Researcher: The target is a DUF1990 domain-containing protein from Pentapetalae.

Target sequence: MVFLSWTRPSPRQQKDFLTKSSAFNYDPKYKGATAKPVTSLKEDSELTRDGFFVNHARVLLGSGLDTFDKGKSALQNWRHFGLNWAFVDPKTAIQSGVKFCVCYKEFLPWVMMPLQMIYVKESRNAKKGMASFCFGGGTLQGHLLAGEERFSIEMDENNQVWYEILSFSKPDHFLSFIGYPYVKLRQKDFANQSANAVLEHVNAS

Starting minibinder: MKEITLKEFMEILKKMSEEELEEFFDDADEATEKYKQSKAKNKDSDSDHMAVYAKFAGGETIKFEYKNGKLFIERR

A model of the two together, with the target as the first chain:
């Protein structure tokens, strides 16, 4: 079931659509797989055999705990979706179990794609100078793709702060099957544009 | 049947009315479900195959057929 709207869906339309979305559209054995180390996901031959494509992007934001906190704030305010062709209601709580929509506009009407947050994780290790904030969302029935995506802000041992996207996905609809090369291209565009939006937030504060 | 690009497909969709698009997407949903049911029954199949129909108010019907990464069209 695909939802279309000629105007960007209102918060009410999004809530009404999400009440109809009840189940993840991918094999439960992969639920939460983006929470694993990146190398584990990239090396998962069963995942690839089941048709999933793994995307990974990692972009330097700066250094220091202040930069980390600003990056976390960017994700909490959904600034990584501050684009003119992809939208998430910025009032969406980043909390396990919360359902939300990503609204996309390309050449067609706005399409709502339903997801549910699976996990939210945060850690700080003052002894090692490391910190992490991440959350992952899985696709629900009605989404054009099947898979999961993690967004994270990471401060490494060298005090450098990274914005990271890790996902696995495959087509789950006629439209995404025929458009899959374009989908892969737009995933790369999203990674670049979302990183720029996060950087703008970090630099503006 | 003639092979078409995604761009050509999108140009056809842009000519459709809201009602025609809604019906087309309903048919695409149905074709997707049939495909998933077929794949569940035969998990070893290497082929991906779906057919979706666009019906225009003037009576023209366009068949879109997806076969293993390629899109084909037949005007009826």
């Amino acid at each position: 079931m695909v939802f279309l709207s000629w105007t960007r869906p209102s918060p009410r339309q999004q809530k009404d659509f999400l009440t109809k979305s009840s189940a993840f559209n991918y094999d439960p054995k992969y639920k939460g797989a983006t929470a694993k180390p990146v190398t584990s996901l990239k090396e998962d031959s069963e995942l690839t055999r089941d048709g999933f494509f793994v995307n990974h992007a990692r972009v330097l934001l700066g250094s220091g705990l202040d930069t980390f906190d600003k990056g976390k704030s960017a994700l909490q305010n959904w600034r990584h979706f501050g684009l003119n062709w992809a939208f998430v209601d910025p009032k969406t709580a980043i909390q396990s179990g919360v359902k939300f929509c990503v609204c996309y506009k390309e050449f067609l009407p706005w399409v709502m794609m339903p997801l549910q947050m699976i996990y939210v994780k945060e850690s700080r290790n003052a002894k090692k100078g490391m910190a992490s904030f991440c959350f992952g969302g899985g696709t629900l029935q009605g989404h054009l793709l099947a898979g999961e995506e993690r967004f994270s802000i990471e401060m490494d041992e060298n005090n450098q702060v990274w914005y990271e996207i890790l996902s696995f996905s495959k087509p789950d609809h006629f439209l995404s099957f025929i458009g899959y090369p374009y989908v892969k291209l737009r995933q790369k565009d999203f990674a670049n544009q979302s990183a720029n939006a996060v950087l703008e937030h970090v630099n503006a504060s | 049947m003639k092979e078409i690009t995604l761009k050509e497909f999108m140009e056809i969709l842009k000519k459709m009315s809201e009602e025609e698009l809604e019906e087309f997407f309903d048919d695409a949903d149905e074709a997707t479900e049939k495909y998933k049911q077929s794949k569940a029954k035969n998990k070893d199949s290497d082929s991906d195959h779906m057919a979706v129909y666009a019906k225009f108010a003037g009576g023209e019907t366009i068949k879109f057929e997806y076969k293993n990464g390629k899109l084909f069209i037949e005007r009826r």

Modeller: All structures and binding effects here are predictions from models, not measurements.

Researcher: The first round makes the binder replacements F9I, D29Y and D48Y. Phe9 packs against the target's Phe174, Leu175 and Ile178, while Asp48 grazes its Phe177. Asp29 touches the target's Met1 and hydrogen-bonds to its His173 and Val2 backbone. Is this variant a poorer binder than the starting design, our incumbent?

Modeller: Yes, it is predicted to be poorer. Ile9 reaches only Ile178, Tyr48 has no stable contact, and Tyr29 loses the hydrogen bonds. Shrinking a hydrophobic contact and removing a polar anchor could both contribute. The incumbent stays.

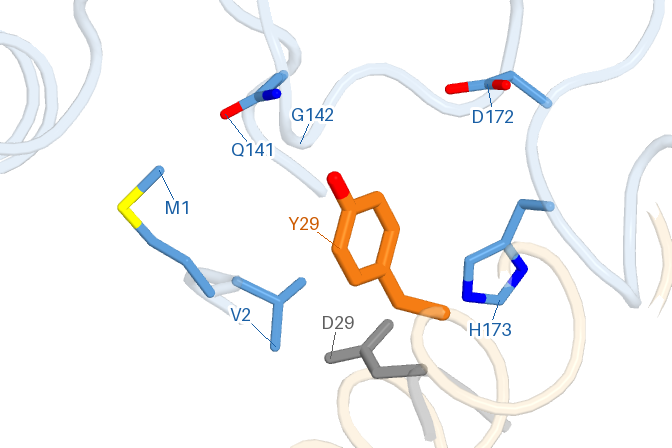
D29Y, with the old side chain in gray, the new in orange and target residues, including Met1, Val2 and His173, in blue. Throughout, dashed lines are the polar contacts of just the one model drawn; the discussion ignores those that don't recur across predictions.

Researcher: Next come L13P, D48F and Y66W. Leu13 rests on the target's Leu108, Asp48 skims Phe177, and Tyr66 covers Phe174, Phe177 and Ile178. Which way does binding move?

Modeller: Neither way appreciably, in the prediction, so nothing is kept. Pro13 and Trp66 hold the same partners, and Phe48 settles against Phe177. Proline usually strains a helix, so a cost could be masking a gain.

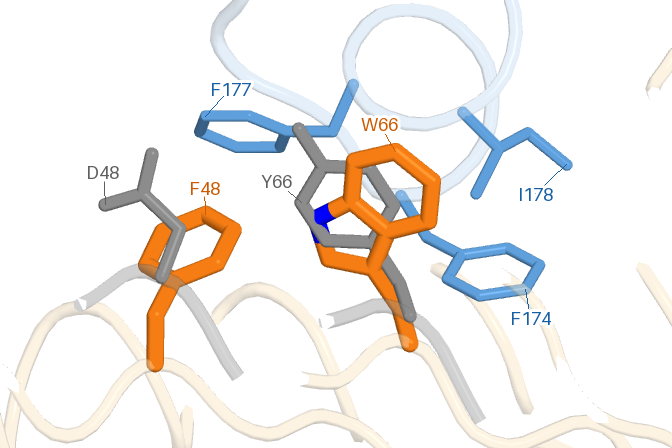
Y66W and D48F beside target Phe174, Phe177 and Ile178.

Researcher: Consider K14R, F24H and D29E. Lys14 lies against the target's Phe107, Phe24 brushes Phe174 and Leu175, and Asp29 links Val2 with His173. True or false: these favor binding.

Modeller: False; predicted binding is far worse. Arg14 shifts to Leu108 and His24 has no lasting contact. Glu29 bonds to the Met1 backbone but loses Val2 and His173. It keeps aspartate's charge, so the extra length may be the problem there.

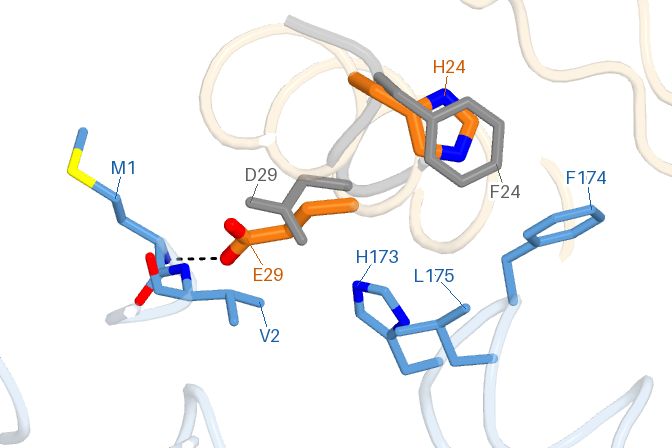
D29E and F24H near target Met1, Val2, His173, Phe174 and Leu175.

Researcher: Would I regret ordering K14R, L21G and D29T? In the incumbent, Lys14 meets the target's Phe107, Leu21 meets Trp6, and Asp29 bonds to Val2 and His173.

Modeller: Probably; expected binding falls sharply. No reliable bound arrangement emerges, so contacts cannot explain it. On general chemistry, glycine removes a hydrophobic side chain and loosens a helix, while threonine may not reach both of aspartate's partners.

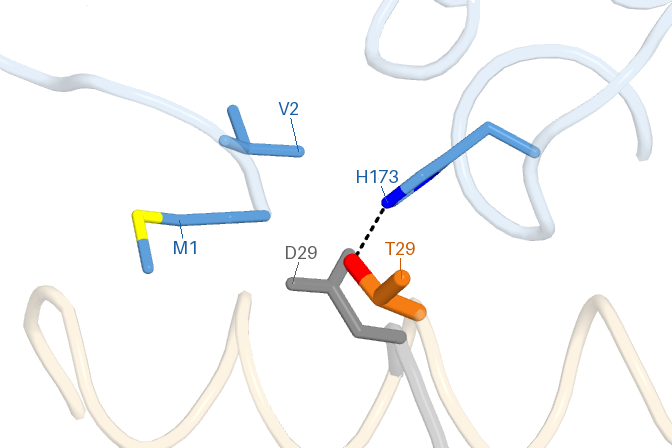
D29T with target Met1, Val2 and His173.

Researcher: Tell me whether K14A, A28E and K36N affect binding. Lys14 touches the target's Phe107, Ala28 sits against Phe174, and Lys36 forms a salt bridge with Asp172.

Modeller: They seem to: predicted binding weakens greatly, and again the binder's placement is uncertain. Asparagine cannot form that salt bridge, and glutamate would put a charge against a hydrophobic ring, but these are only possible causes.

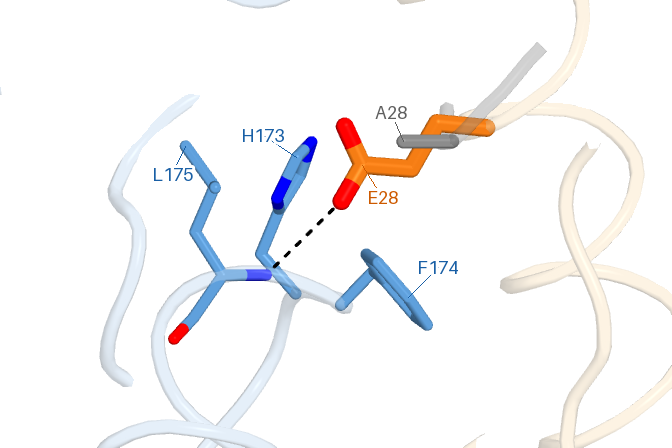
A28E beside target His173, Phe174 and Leu175.

Researcher: Now F9I, K36Y and M50W. Phe9 contacts the target's Phe174, Leu175 and Ile178, Lys36 pairs with Asp172, and Met50 lies across Phe174 and Phe177. Is this a poorer binder?

Modeller: Yes, much poorer in the model. Ile9 loses steady contact, and Tyr36 offers Asp172 a hydrogen bond without the opposite charge. Trp50 adds His173, but the binder's Tyr66 comes off Phe174, perhaps crowded by the larger ring.

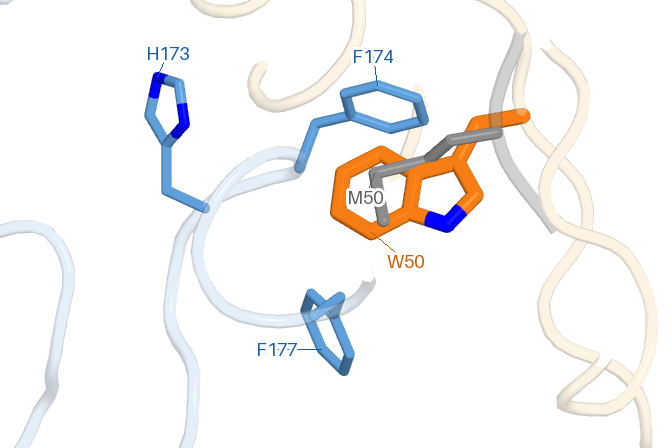
M50W against target His173, Phe174 and Phe177.

Researcher: What direction does binding take with F25W, M50G and Y66V? Phe25 rests on the target's Leu4 and Leu175. Met50 and Tyr66 share Phe174 and Phe177, with Tyr66 also reaching Ile178.

Modeller: Steeply downward, as computed. Trp25 spreads onto further target residues, including Val2, Leu108 and Leu144, yet Gly50 hardly reaches Phe174 and Val66 loses Phe177. Stripping the binder's strands of their cover for those rings probably hurts, and tryptophan's added contacts need not be favorable.

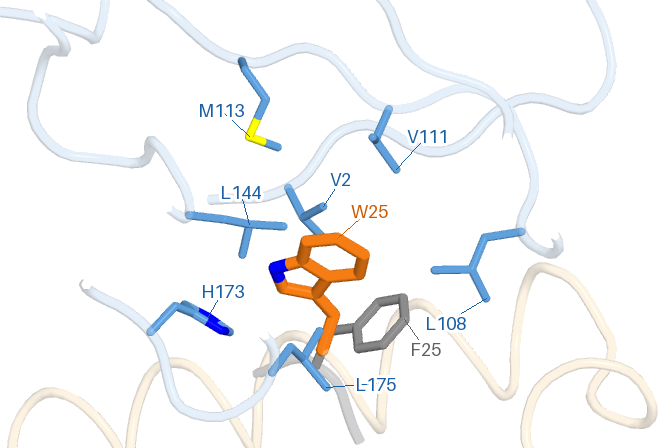
F25W among target Val2, Leu108, Leu144, His173 and Leu175.

Researcher: Take T32W, M50F and F64V. Thr32 touches the target's His173 and hydrogen-bonds to the Phe174 backbone. Met50 meets Phe174 and Phe177, and Phe64 just grazes Phe174. True or false: binding benefits.

Modeller: False; the prediction is far worse. Trp32 touches more residues but bonds to the Asp172 backbone instead. Phe50 and Val64 keep their partners, while the binder's Tyr66 loses Phe174. The bulk may disturb a snug fit, and Val64 could weaken the binder's own packing.

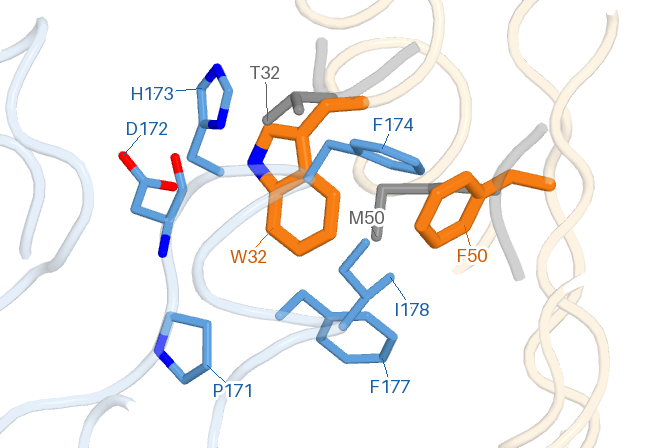
T32W and M50F around target Asp172, His173, Phe174 and Phe177.

Researcher: Would I regret E18K, Y35E and M50L? Glu18 touches and hydrogen-bonds to the target's Trp6, Tyr35 leans on Phe177, and Met50 spans Phe174 and Phe177.

Modeller: Probably; modelled binding gets worse. Lys18 still touches Trp6 without the hydrogen bond, and Leu50 retains both rings. Glu35 loses Phe177, a plausible cost, since a carboxylate is a poor substitute for an aromatic face.

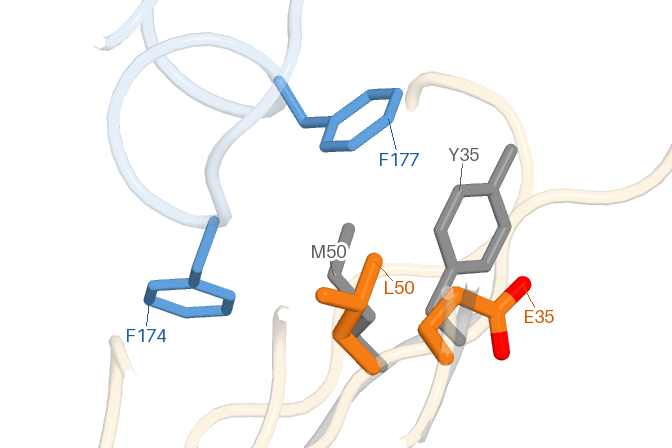
M50L and Y35E near target Phe174 and Phe177.

Researcher: Do L6I, K14M and Y35W affect binding? The binder's Leu6 packs against the target's Gly179 and Tyr182, Lys14 against Phe107, and Tyr35 against Phe177.

Modeller: They don't appear to in the prediction, so the incumbent stands. Ile6 keeps Gly179 and trades Tyr182 for Ile178 and Pro181. Met14 holds Phe107, suggesting that lysine's hydrocarbon stretch serves there rather than its charge. Trp35 preserves an aromatic partner for Phe177.

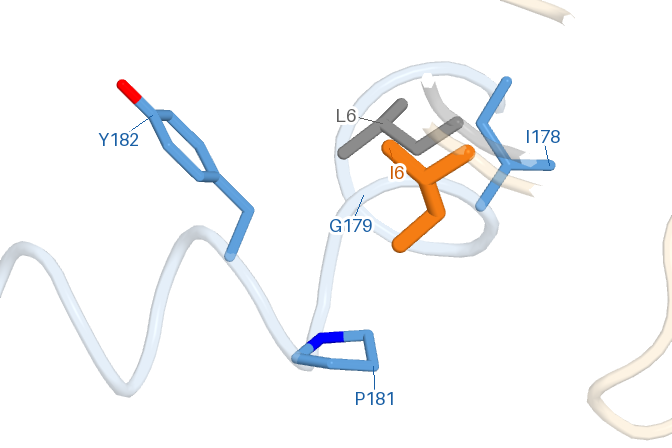
L6I beside target Ile178, Gly179, Pro181 and Tyr182.

Researcher: Next are L13S, E18K and D29Q. Leu13 contacts the target's Leu108, Glu18 bonds to Trp6, and Asp29 bonds to Val2 and His173. Is this variant poorer?

Modeller: Yes, it is expected to bind less well. Small, polar Ser13 leaves Leu108, while Lys18 and Gln29 touch Trp6 and His173 respectively without hydrogen bonding. Like glutamate, glutamine may be too long for position 29, though any of these losses could matter.

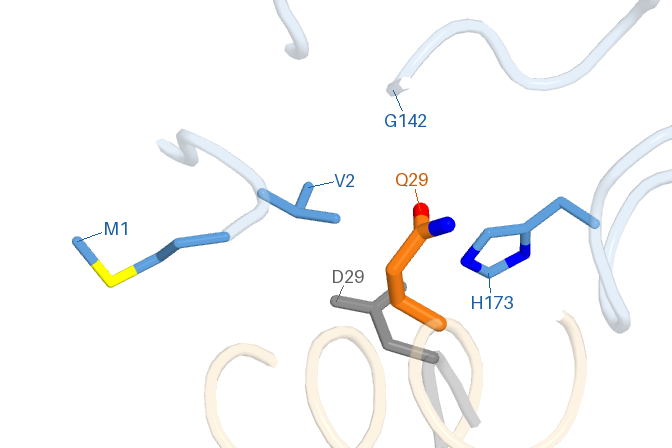
D29Q with target Met1, Val2, Gly142 and His173.

Researcher: Give me the direction for L6F, L13I and D48V. Leu6 meets the target's Gly179 and Tyr182, Leu13 meets Leu108, and Asp48 only skims Phe177.

Modeller: Upward: predicted binding improves, and all three enter the new incumbent. Phe6 keeps its partners and adds Ile178, Ile13 holds Leu108, and Val48 packs against Phe177. Fuller hydrophobic coverage of the target's helix is a plausible reason, though Phe48 also reached Phe177 without an overall gain.

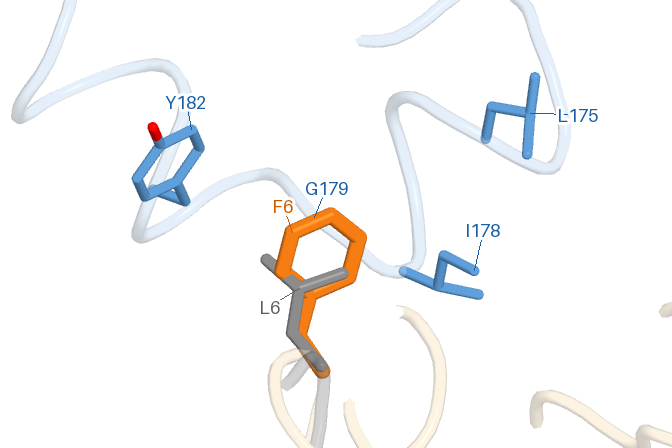
L6F against target Leu175, Ile178, Gly179 and Tyr182.

Researcher: On that incumbent come I13L, S17D and E18Q. Ile13 touches the target's Leu108, Ser17 has no regular partner, and Glu18 bonds to Trp6. True or false: these favor binding.

Modeller: False; computed binding is essentially unaffected, and none is kept. Leu13 loses Leu108, and Asp17 and Gln18 only brush Trp6. The contacts don't explain why these losses cost so little.

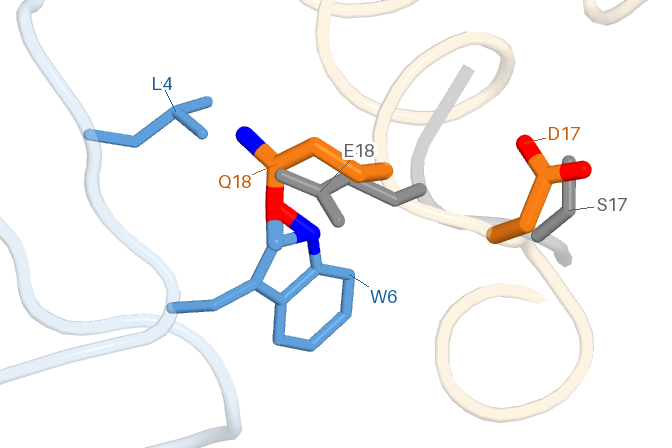
E18Q and S17D near target Leu4 and Trp6.

Researcher: Would I regret E18V, A28Q and D29N? Glu18 bonds to the target's Trp6, Ala28 touches Phe174, and Asp29 bonds to Val2 and His173.

Modeller: Not really; predicted binding is about level, leaving the incumbent in place. Val18 still touches Trp6, and Gln28 keeps Phe174 while adding His173. Asn29 preserves both hydrogen bonds, which suggests that aspartate's length and bonding geometry matter more than its charge.

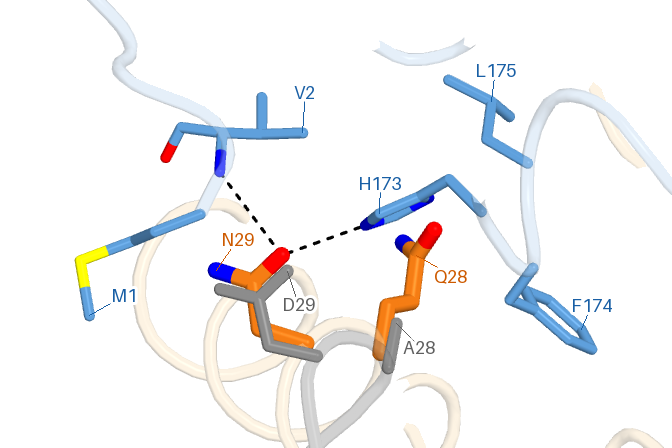
D29N and A28Q beside target Met1, Val2, His173 and Phe174.

Researcher: Tell me whether F25Y, Y35A and M50F affect binding. Phe25 now touches the target's Val2, Leu4, Leu108 and Leu175. Tyr35 meets Phe177, and Met50 meets Phe174 and Phe177.

Modeller: They seem to: modelled binding weakens. Tyr25 retains only Leu4 and Leu175, Ala35 falls short of Phe177, and Phe50 keeps both rings. As with Glu35, uncovering Phe177 may be costly, and tyrosine's hydroxyl may sit badly in the hydrophobic surroundings of position 25.

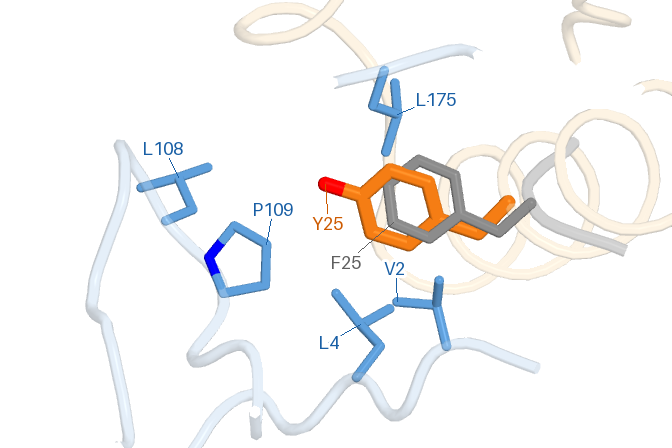
F25Y among target Val2, Leu4, Leu108, Pro109 and Leu175.

Researcher: Now E18Q, F25V and D46N. Glu18 bonds to the target's Trp6, Phe25 touches Val2, Leu4, Leu108 and Leu175, and Asp46 has no consistent contact. Is this a poorer binder?

Modeller: No, it is predicted to be better and becomes the incumbent. Val25 keeps only Val2 and Leu4, and Asn46 stays unengaged. Gln18 packs against Ser5 and Trp6 and bonds to the Trp6 backbone. The binder's Met16 gains a backbone hydrogen bond with Trp6, and its Ile13 moves from Leu108 to Trp6. A smaller residue 25 may let the binder settle closer to this stretch. E18Q brought no gain in different company, so it cannot simply take the credit.

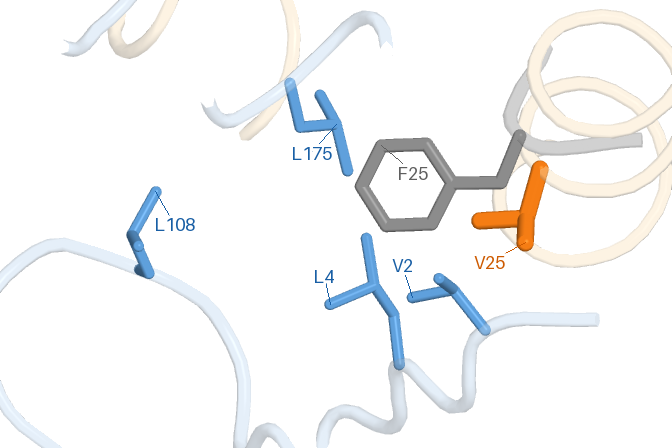
F25V with target Val2, Leu4, Leu108 and Leu175.

Researcher: Which way does binding go with F6V, A28I and D29A? Phe6 covers the target's Ile178, Gly179 and Tyr182, and Ala28 touches Phe174. Asp29 bonds to His173 and the backbone of Met1 and Val2.

Modeller: Sharply downward, in the prediction. Val6 scarcely reaches Ile178 and Ala29 loses its contacts. Ile28 adds His173 and Leu175, apparently too little to offset the lost packing and hydrogen bonds.

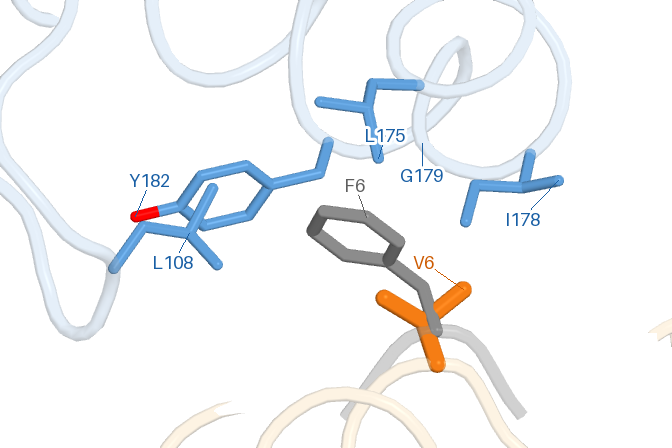
F6V near target Leu175, Ile178, Gly179 and Tyr182.

Researcher: Which design is best overall?

Modeller: The incumbent, carrying L6F, L13I, E18Q, F25V, D46N and D48V. It is predicted to bind far better than the start, with a confidently modelled interface.

Its sequence: MKEITFKEFMEIIKKMSQEELEEFVDDADEATEKYKQSKAKNKDSNSVHMAVYAKFAGGETIKFEYKNGKLFIERR

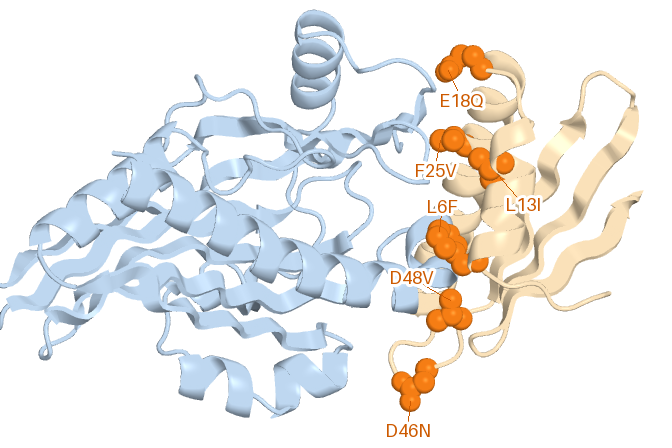
The whole final complex, with the target pale blue, the binder pale orange and side chains differing from the start as orange spheres.

Researcher: What does this target want from a binder?

Modeller: The predictions favor hydrophobic cover for the target's Phe174, Phe177 and Ile178, supplied by binder Phe6, Phe9, Ala28, Val48, Met50, Val52, Tyr66 and Leu71, plus an aromatic residue at 35. Beside that patch, they favor short hydrogen-bonding aspartate or asparagine at 29, Thr32 at the target's Phe174 backbone, and Lys36 opposite its Asp172.

Along the target's Val2 to Trp6, they favor hydrophobic Ile13 and Leu21, compact Val25 and hydrogen bonds from Met16 and Gln18, although position 18 tolerates some variety.

Because replacements come in groups, individual blame remains an inference. Still, the predictions argue against lengthening residue 29 or removing its hydrogen bonds, enlarging 25 or 32, shrinking 9, removing the ring at 35 or the charge at 36, and replacing Met50, where every variant fares worse. Touching more target residues is no guarantee of better predicted binding.